# A nanobody against a DUF6894 domain-containing protein

This site on a DUF6894 domain-containing protein poses a mixed chemical problem. Its strands and helices expose hydrocarbon and aromatic side chains, while adjoining loops offer acidic groups and backbone atoms. A binder must cover the first kind of surface without depriving the second of hydrogen bonds.

Target sequence: MLRYFFDIRDGTGLYPDEEGLEFPDQRSAEMEAARTLGELARDFAALDDRHDVAIEVRTEDGAVFKAAFIFETRHPRQ

Starting nanobody: QVQLQESGGGLVAAGGSLRLSCAASGNSISYYAVGWYRQAPGKERELVASITIEGSTNYADSVKGRFTISRDNAKNTVYLAMASLKPEDTAVYYCAAERWTVKSGGRLTITYVGYWGQGTQVTVSS

Predicted complex (target, then binder):
Amino acid sequence: MLRYFFDIRDGTGLYPDEEGLEFPDQRSAEMEAARTLGELARDFAALDDRHDVAIEVRTEDGAVFKAAFIFETRHPRQ
Amino acid sequence: QVQLQESGGGLVAAGGSLRLSCAASGNSISYYAVGWYRQAPGKERELVASITIEGSTNYADSVKGRFTISRDNAKNTVYLAMASLKPEDTAVYYCAAERWTVKSGGRLTITYVGYWGQGTQVTVSS
């Protein structure tokens, strides 16, 4: 078991996770980050530029991975 | 959870200056992005100035060059320095502290929260 910290970053700054969660491996932590991003996207229409959000995951030994939901609106070619 | 108290409003002649203060209690203001908003009678509340946790600032076009937002984390206070005031600046001014909150004491939960002050009146006479 290792403790993973799930910091949140958007255009206004970085918001540290002070508590953390323990997982047996990084894959389990990745799945939790993905689940959480999916719930956030479903529950809120915060998918414009001001509401782009990333989860930056670290352990006490440093950064391990990042997960982000990117919603991009394409302009139709006319 | 942070409580915000604005102060420094009042009556001022056009061309004058005021400095608004947003004093935080219950938590450190350093954990929040902060915005100053204003609302004139019959109008929608508008963002006037904002400052990120890292200190980057943004301003509405109507106040650029006249207003300056700053934060003093040691005093747990955010300021709005207003210069070259115009009658059109007359409004109730609010500060708001906003952030993402991470709760991880069981499963990961992420929410966006905002806390508002009660407002301070700024009146600019011609």

All structures and effects here are computed, by comparing predicted interfaces, rather than measured. Numbering is sequential along each chain, not an antibody scheme. Mutated residues always belong to the binder, and the residues they touch to the target. Each trial is compared with the parent, the best design so far.

## Trial 1: I110A

Ile110, in CDR3, rests against the target's Ile8, Thr36 and Ile55. With alanine there, predicted affinity falls, and the parent stays. Ala110 touches only Leu40, so the shorter side chain probably leaves hydrophobic surface uncovered in this setting.

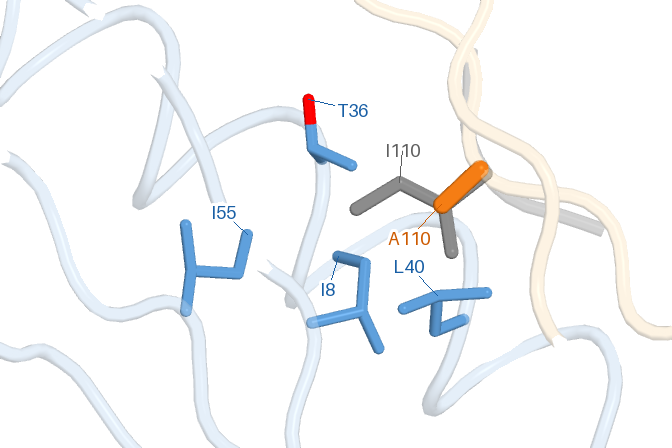
I110A beside Ile8, Thr36, Leu40 and Ile55, with the old side chain gray, the new one orange and target residues blue. Only one of the repeated predictions is pictured each time, with dashes for its possible hydrogen bonds; the discussion ignores those that don't recur across predictions.

## Trial 2: I53T + W100F + S104T + G106E

In CDR2, Ile53 pairs its backbone with target Thr12 and touches Tyr15. In CDR3, Trp100 covers Ile8, Tyr15, Leu40 and Val53 and hydrogen-bonds to Asp10; Ser104 bonds to Glu19 and the Gly20 backbone; Gly106 grazes Leu21.

The predicted effect is positive, and all four mutations enter the parent. Thr53 adds a hydrogen bond to the Leu14 backbone, Phe100 gives up the Asp10 bond and Leu40 but reaches Phe44, and Thr104 preserves serine's bonds. Glu106 stays peripheral. Added polar pairing and aromatic packing may both help, but neither is isolated.

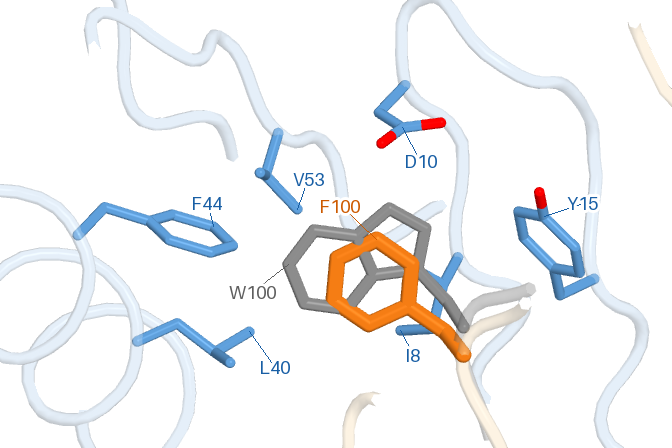
W100F among target Ile8, Asp10, Tyr15, Leu40, Phe44 and Val53.

## Trial 3: V102N + K103Y + R107W

Val102 lies against target Ile8 and Asp17, and Lys103 brushes Glu19. Arg107 forms a salt bridge with Glu39 while lying beside the like-charged Arg35. The variant is expected to be a much weaker binder and is dropped. No reliable placement emerges; an amide against Ile8 or a bulky indole beside the helix could be responsible.

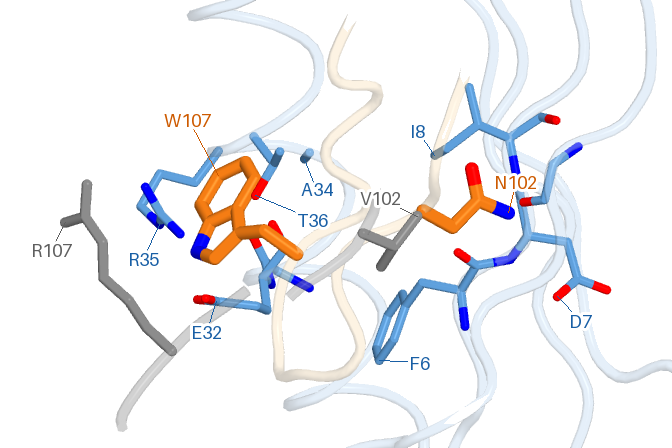
R107W and V102N, laid onto the parent's pose, near target Ile8, Tyr15, Glu32 and Arg35.

## Trial 4: T104K + R107F

Thr104 hydrogen-bonds to the target's Glu19–Gly20 loop, and Arg107 pairs with Glu39. Predicted affinity falls steeply, so neither mutation is kept. The model cannot dock the variant with confidence, perhaps because a hydroxyl and a salt bridge are removed together.

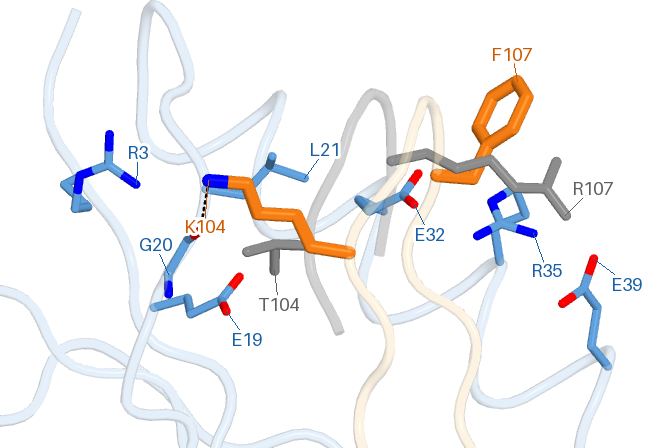
T104K and R107F near target Glu19, Gly20, Arg35 and Glu39.

## Trial 5: T52S + T104K

Thr52 of CDR2 touches target Thr12, while Thr104 bonds to Glu19 and Gly20. The pair is computed to be unfavorable and is set aside. Ser52 retains its contact, but Lys104 trades the hydrogen bonds for a salt bridge with Asp17. Charge pairing apparently does not replace a hydroxyl's close fit.

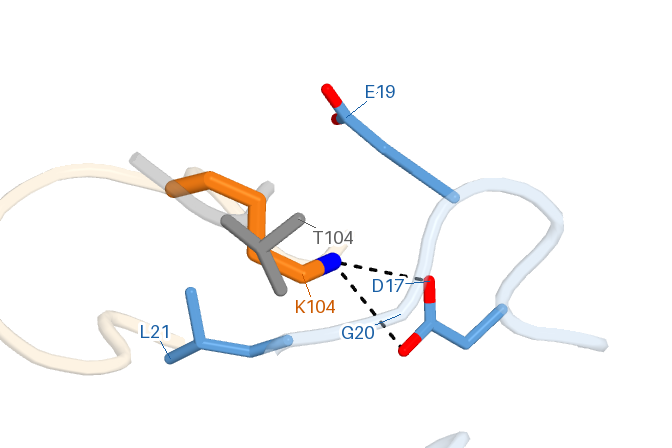
T104K beside target Asp17, Glu19, Gly20 and Leu21.

## Trial 6: T104I

Thr104 combines its hydrogen bonds with packing against target Gly20 and Leu21. Isoleucine alone is predicted to be severely damaging, and threonine stays. The complex has no dependable geometry. Both residues are β-branched, which points to the lost hydroxyl or the extra bulk as the cause.

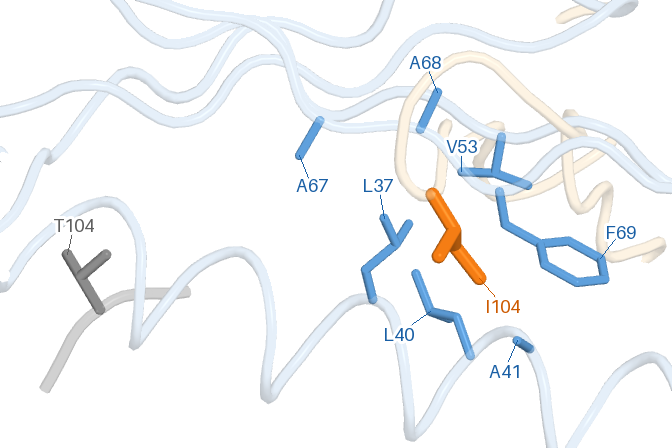
T104I, laid onto the parent's pose, with target Leu37, Leu40, Val53 and Phe69.

## Trial 7: A33N + R99L + T104N

Ala33 of CDR1 meets target Thr12, Arg99 leans on Tyr15, and Thr104 holds the Glu19–Gly20 loop. The predicted effect is strongly negative, leaving the parent unchanged. The binder's position becomes uncertain. Asparagine may not reproduce a hydroxyl's bonding geometry at 104, though either accompanying mutation could also matter.

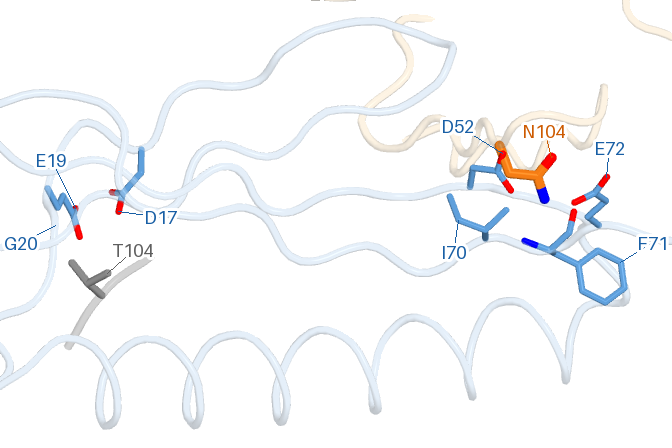
T104N, laid onto the parent's pose, with target Asp17, Glu19, Gly20 and Asp52.

## Trial 8: I29L + R99G

Ile29 has no lasting contact with the target, whereas Arg99 lies on Tyr15. Predicted affinity rises, and both mutations are carried forward. Leu29 remains outside the interface and Gly99 only skims Tyr15, so contacts do not explain the gain. Glycine's flexibility might help CDR3 settle.

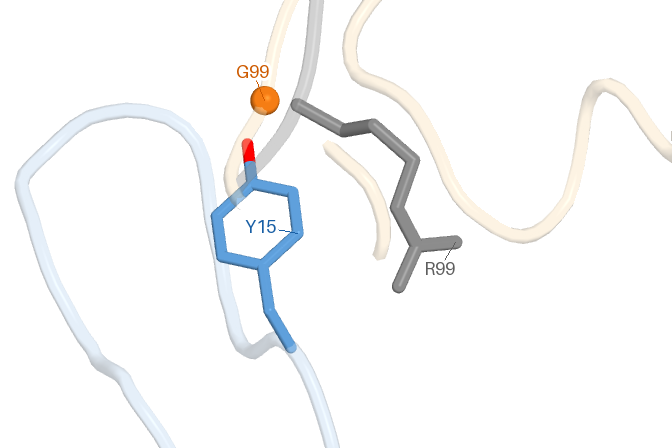
R99G next to target Tyr15.

## Trial 9: T52N + E54N + V102L + L108Y

Thr52 touches target Thr12, Glu54 forms a salt bridge with Arg9, and Val102 meets Ile8 and Asp17. Leu108 nestles against Phe6, Glu32 and Thr36, its backbone bonding to Glu32 and Arg35. The set is computed to be highly unfavorable and is discarded. No convincing complex forms; crowding at 102 or 108 and the lost charge are all plausible causes.

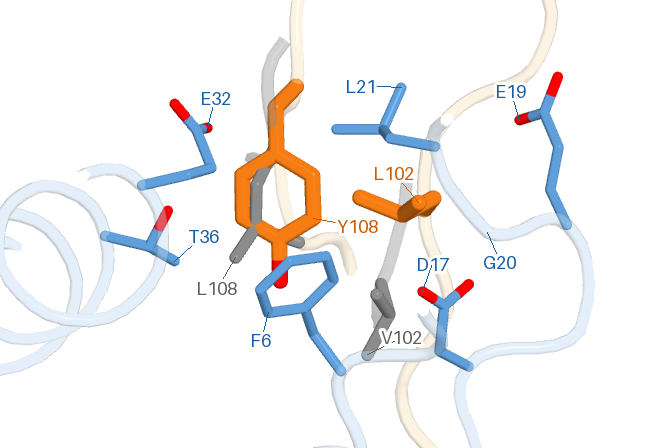
L108Y and V102L near target Phe6, Asp17, Glu32 and Thr36.

## Trial 10: T104Y + I110V + Y112H

Thr104 bonds to target Glu19 and Gly20, Ile110 covers Ile8, Thr36, Leu40 and Ile55, and Tyr112 touches His51. Predicted affinity falls sharply, and the parent stands. Tyr104 bonds to Asp17 instead, Val110 misses Ile55, and His112 meets Phe44. Binder Val102 also leaves Ile8, suggesting that the large ring at 104 may displace its neighbors.

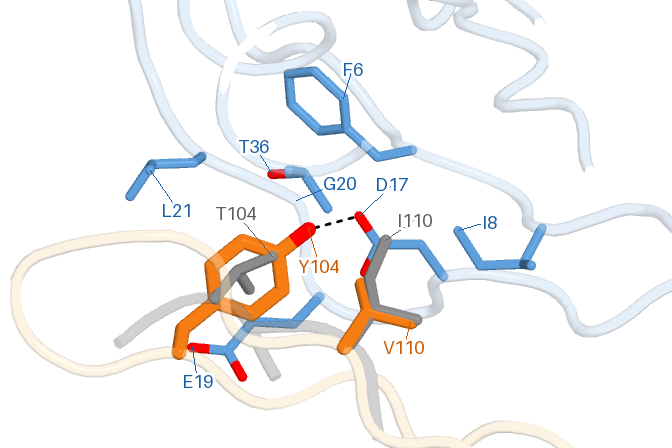
T104Y and I110V among target Ile8, Asp17, Glu19, Leu21 and Thr36.

## Trial 11: A33V + E106D + R107P

Ala33 contacts target Thr12, Glu106 lightly touches Leu21, and Arg107 lies along Arg35. This design is expected to be a far weaker binder and is not retained. Its docking is unresolved. Proline may distort the backbone beside binder Leu108, or valine may crowd Thr12.

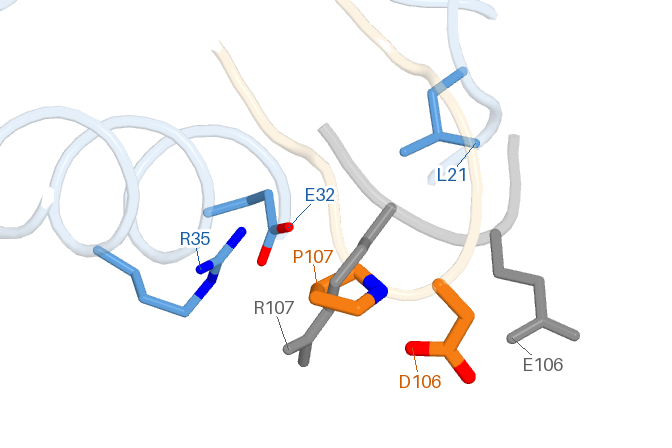
R107P and E106D near target Leu21, Glu32 and Arg35.

## Trial 12: T52M + E54H + T104L + L108P

Thr52 and Glu54 engage target Thr12 and Arg9, Thr104 bonds to the acidic loop, and Leu108 bonds to the helix through its backbone. The combination is predicted to be very damaging and is dropped. The binder docks differently: Met52 and His54 lose steady contact, while Leu104 and Pro108 pack without hydrogen bonds. Losing so many directional interactions probably frees it to move.

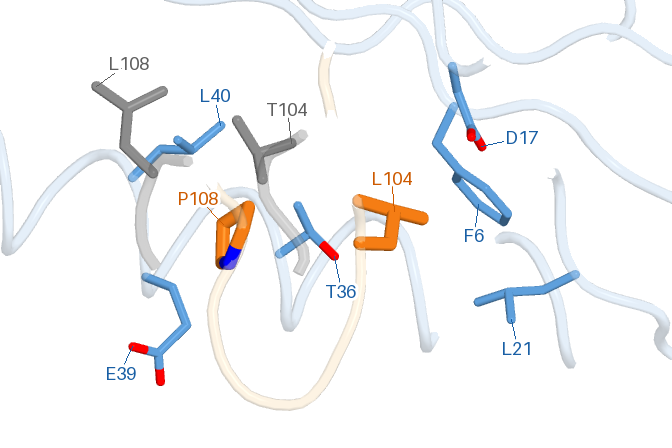
L108P and T104L near target Phe6, Leu21, Thr36 and Leu40, with the parent laid onto the new pose.

## Trial 13: T52S

Thr52 sits against target Thr12. Serine is predicted to be tolerated, with no clear gain, so threonine remains. Ser52 only brushes Thr12 and Gly13. The methyl group seems dispensable, which implicates Lys104 in the decline of trial 5.

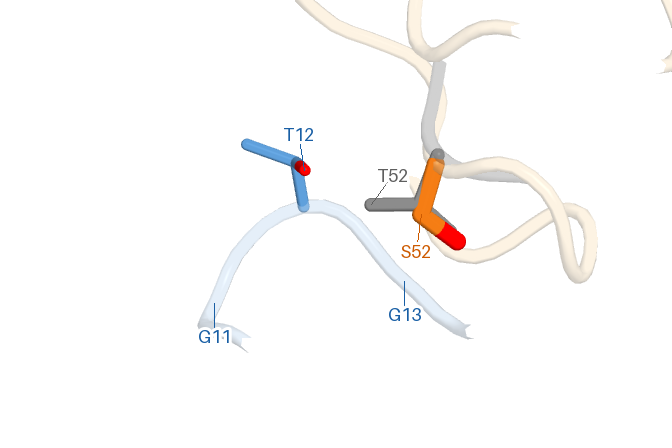
T52S beside target Gly11, Thr12 and Gly13.

## Trial 14: I110A

In the present parent, Ile110 spans target Ile8, Thr36, Leu40 and Ile55. The alanine variant is expected to be a stronger binder and becomes the parent.

Ala110 keeps Ile8 and Leu40, while binder Phe100 gains Leu40, Val102 gains Tyr15, and Thr104 bonds to Asp17. The smaller residue may let the loop seat more closely. The same mutation was unfavorable in trial 1, so its effect depends on the intervening changes, possibly the smaller ring at 100.

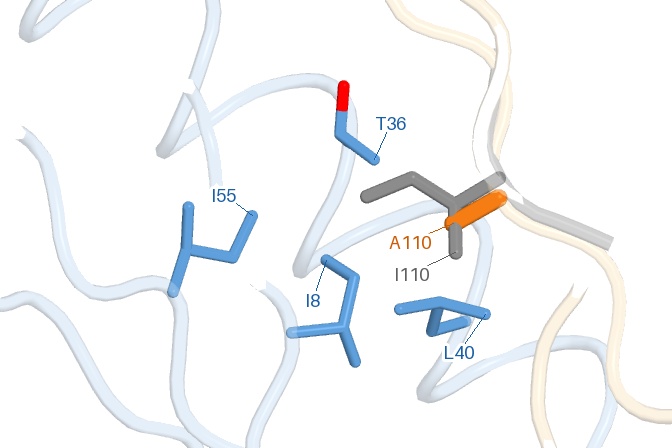
I110A among target Ile8, Thr36, Leu40 and Ile55.

## Trial 15: Y31D + G105S + R107K

Tyr31 grazes target Tyr15, and Gly105 grazes Glu19 and Leu21. Arg107 lies against Arg35 and pairs with Glu39. Together the mutations are predicted to be advantageous, and all are adopted. Asp31 and Ser105 remain marginal, while Lys107 loses the salt bridge and packing yet stays near Arg35. These contacts offer no clear reason for the gain.

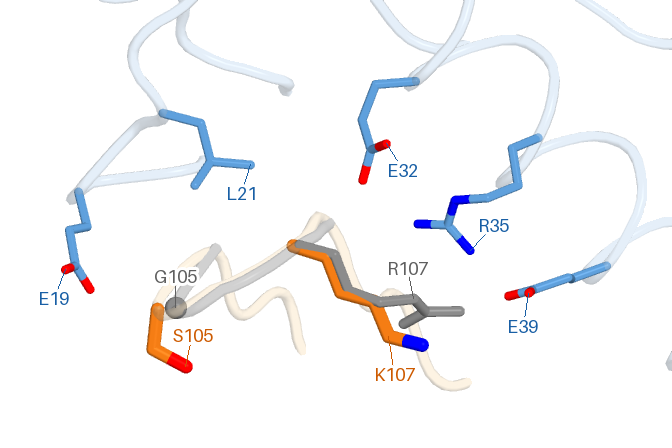
R107K and G105S near target Glu19, Leu21, Arg35 and Glu39.

## Trial 16: T53A + F100V + L108P + A110K

Thr53 bonds to the backbones of target Thr12 and Leu14, and Phe100 covers Ile8, Asp10, Tyr15, Leu40 and Phe44. Leu108 grips the helix; Ala110 touches Ile8 and Leu40. Predicted affinity falls a long way, and the parent is kept.

In a different binding arrangement, Ala53 retains only the Thr12 bond, Val100 moves toward Pro16 and Asp17, Pro108 lacks the helix bonds, and Lys110 disengages. Hydrophobic and polar anchors are probably weakened together.

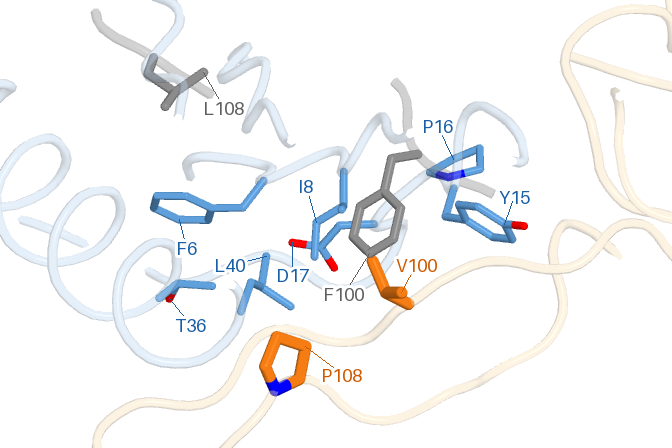
F100V and L108P near target Ile8, Tyr15, Pro16 and Thr36, with the parent laid onto the new pose.

## Trial 17: F100V

Phe100 reaches from target Ile8 and Tyr15 across to Leu40 and Phe44. For valine alone the predicted effect is strongly negative, so phenylalanine stays. Val100 touches just Ile8 and Tyr15, the binder shifts, and its Tyr112 leaves target His51. Valine appears too short to bridge strands and helix.

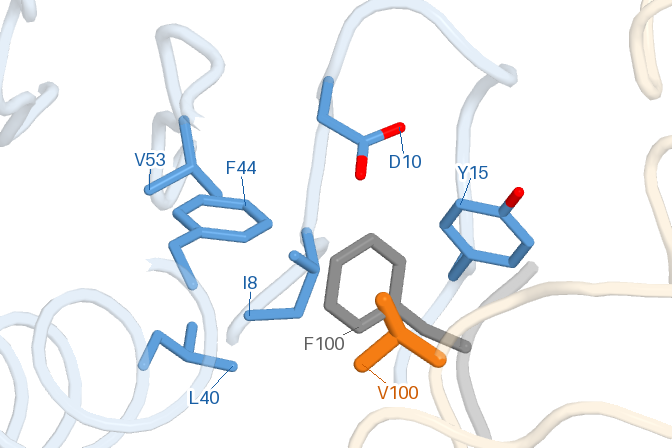
F100V among target Ile8, Tyr15, Leu40 and Phe44.

## Trial 18: T52K + T53V + F100V

Thr52 touches target Thr12, Thr53 bonds to Thr12 and Leu14, and Phe100 occupies the hydrophobic patch. The variant is computed to be very unfavorable and is discarded. It cannot be placed reliably. Val100 alone could explain a large loss, and removing the hydroxyl at 53 may compound it.

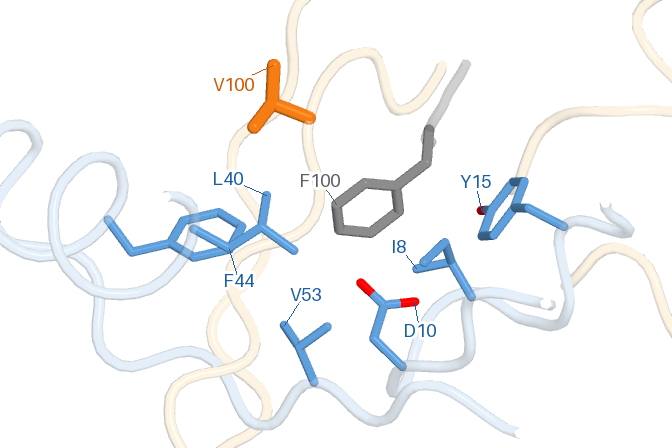
F100V, laid onto the parent's pose, near target Ile8, Tyr15, Leu40 and Phe44.

## Trial 19: A33S + F100W + L108P

Ala33 meets target Thr12, Phe100 extends to Phe44, and Leu108 bonds through its backbone to Glu32 and Arg35. Predicted affinity falls heavily, and the parent stands.

Ser33 keeps its contact. Trp100 bonds to Asp10 but misses Phe44, as does binder Tyr112. Pro108, lacking a backbone NH, bonds to Arg35 and Thr36 rather than Glu32. Either the larger ring or the proline may unsettle CDR3.

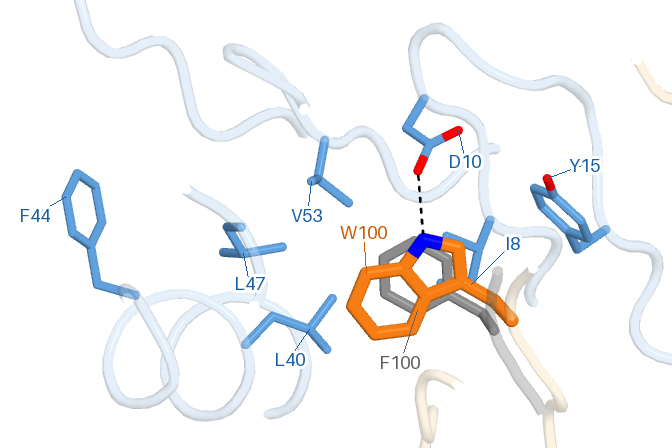
F100W among target Ile8, Asp10, Tyr15, Leu40 and Phe44.

## What this target wants

The best design comes from trial 15 and carries the mutations of trials 2, 8, 14 and 15. It has a confidently modelled interface and is expected to be a much stronger binder than the start.

Final nanobody: QVQLQESGGGLVAAGGSLRLSCAASGNSLSDYAVGWYRQAPGKERELVASITTEGSTNYADSVKGRFTISRDNAKNTVYLAMASLKPEDTAVYYCAAEGFTVKTSEKLTATYVGYWGQGTQVTVSS

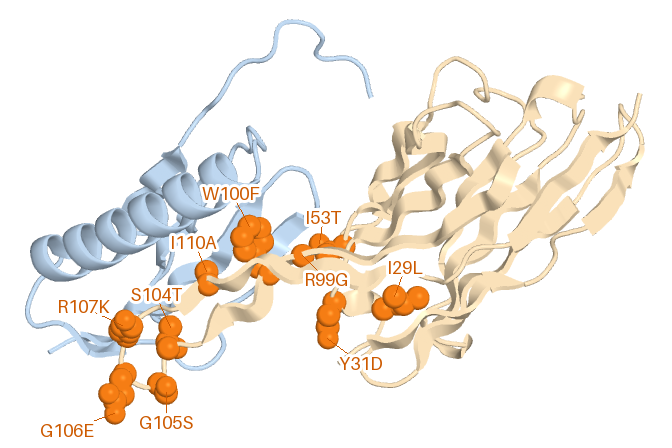
The final complex, with the target pale blue, the binder pale orange and side chains that differ from the start as orange spheres.

The predictions favor a CDR3 that covers the hydrophobic patch and is pinned at its edges by hydrogen bonds. Position 100 suits phenylalanine, spanning target Ile8, Tyr15, Leu40 and Phe44, supported by binder Val102 and Tyr112. Position 104 favors a small hydroxyl side chain facing target Asp17–Gly20. Leu108 supplies packing on target Phe6 and Thr36 and backbone bonds to the helix. Alanine is preferred at 110, but only in the later background. In CDR2, the favored design pairs Thr53 with the target backbone and Glu54 with Arg9, while threonine or serine serves at 52.

The predictions argue against valine at 100 and against bulky or hydroxyl-free residues at 104. Proline at 107 or 108 and aromatics at 107 also look risky, although they appear only alongside other mutations.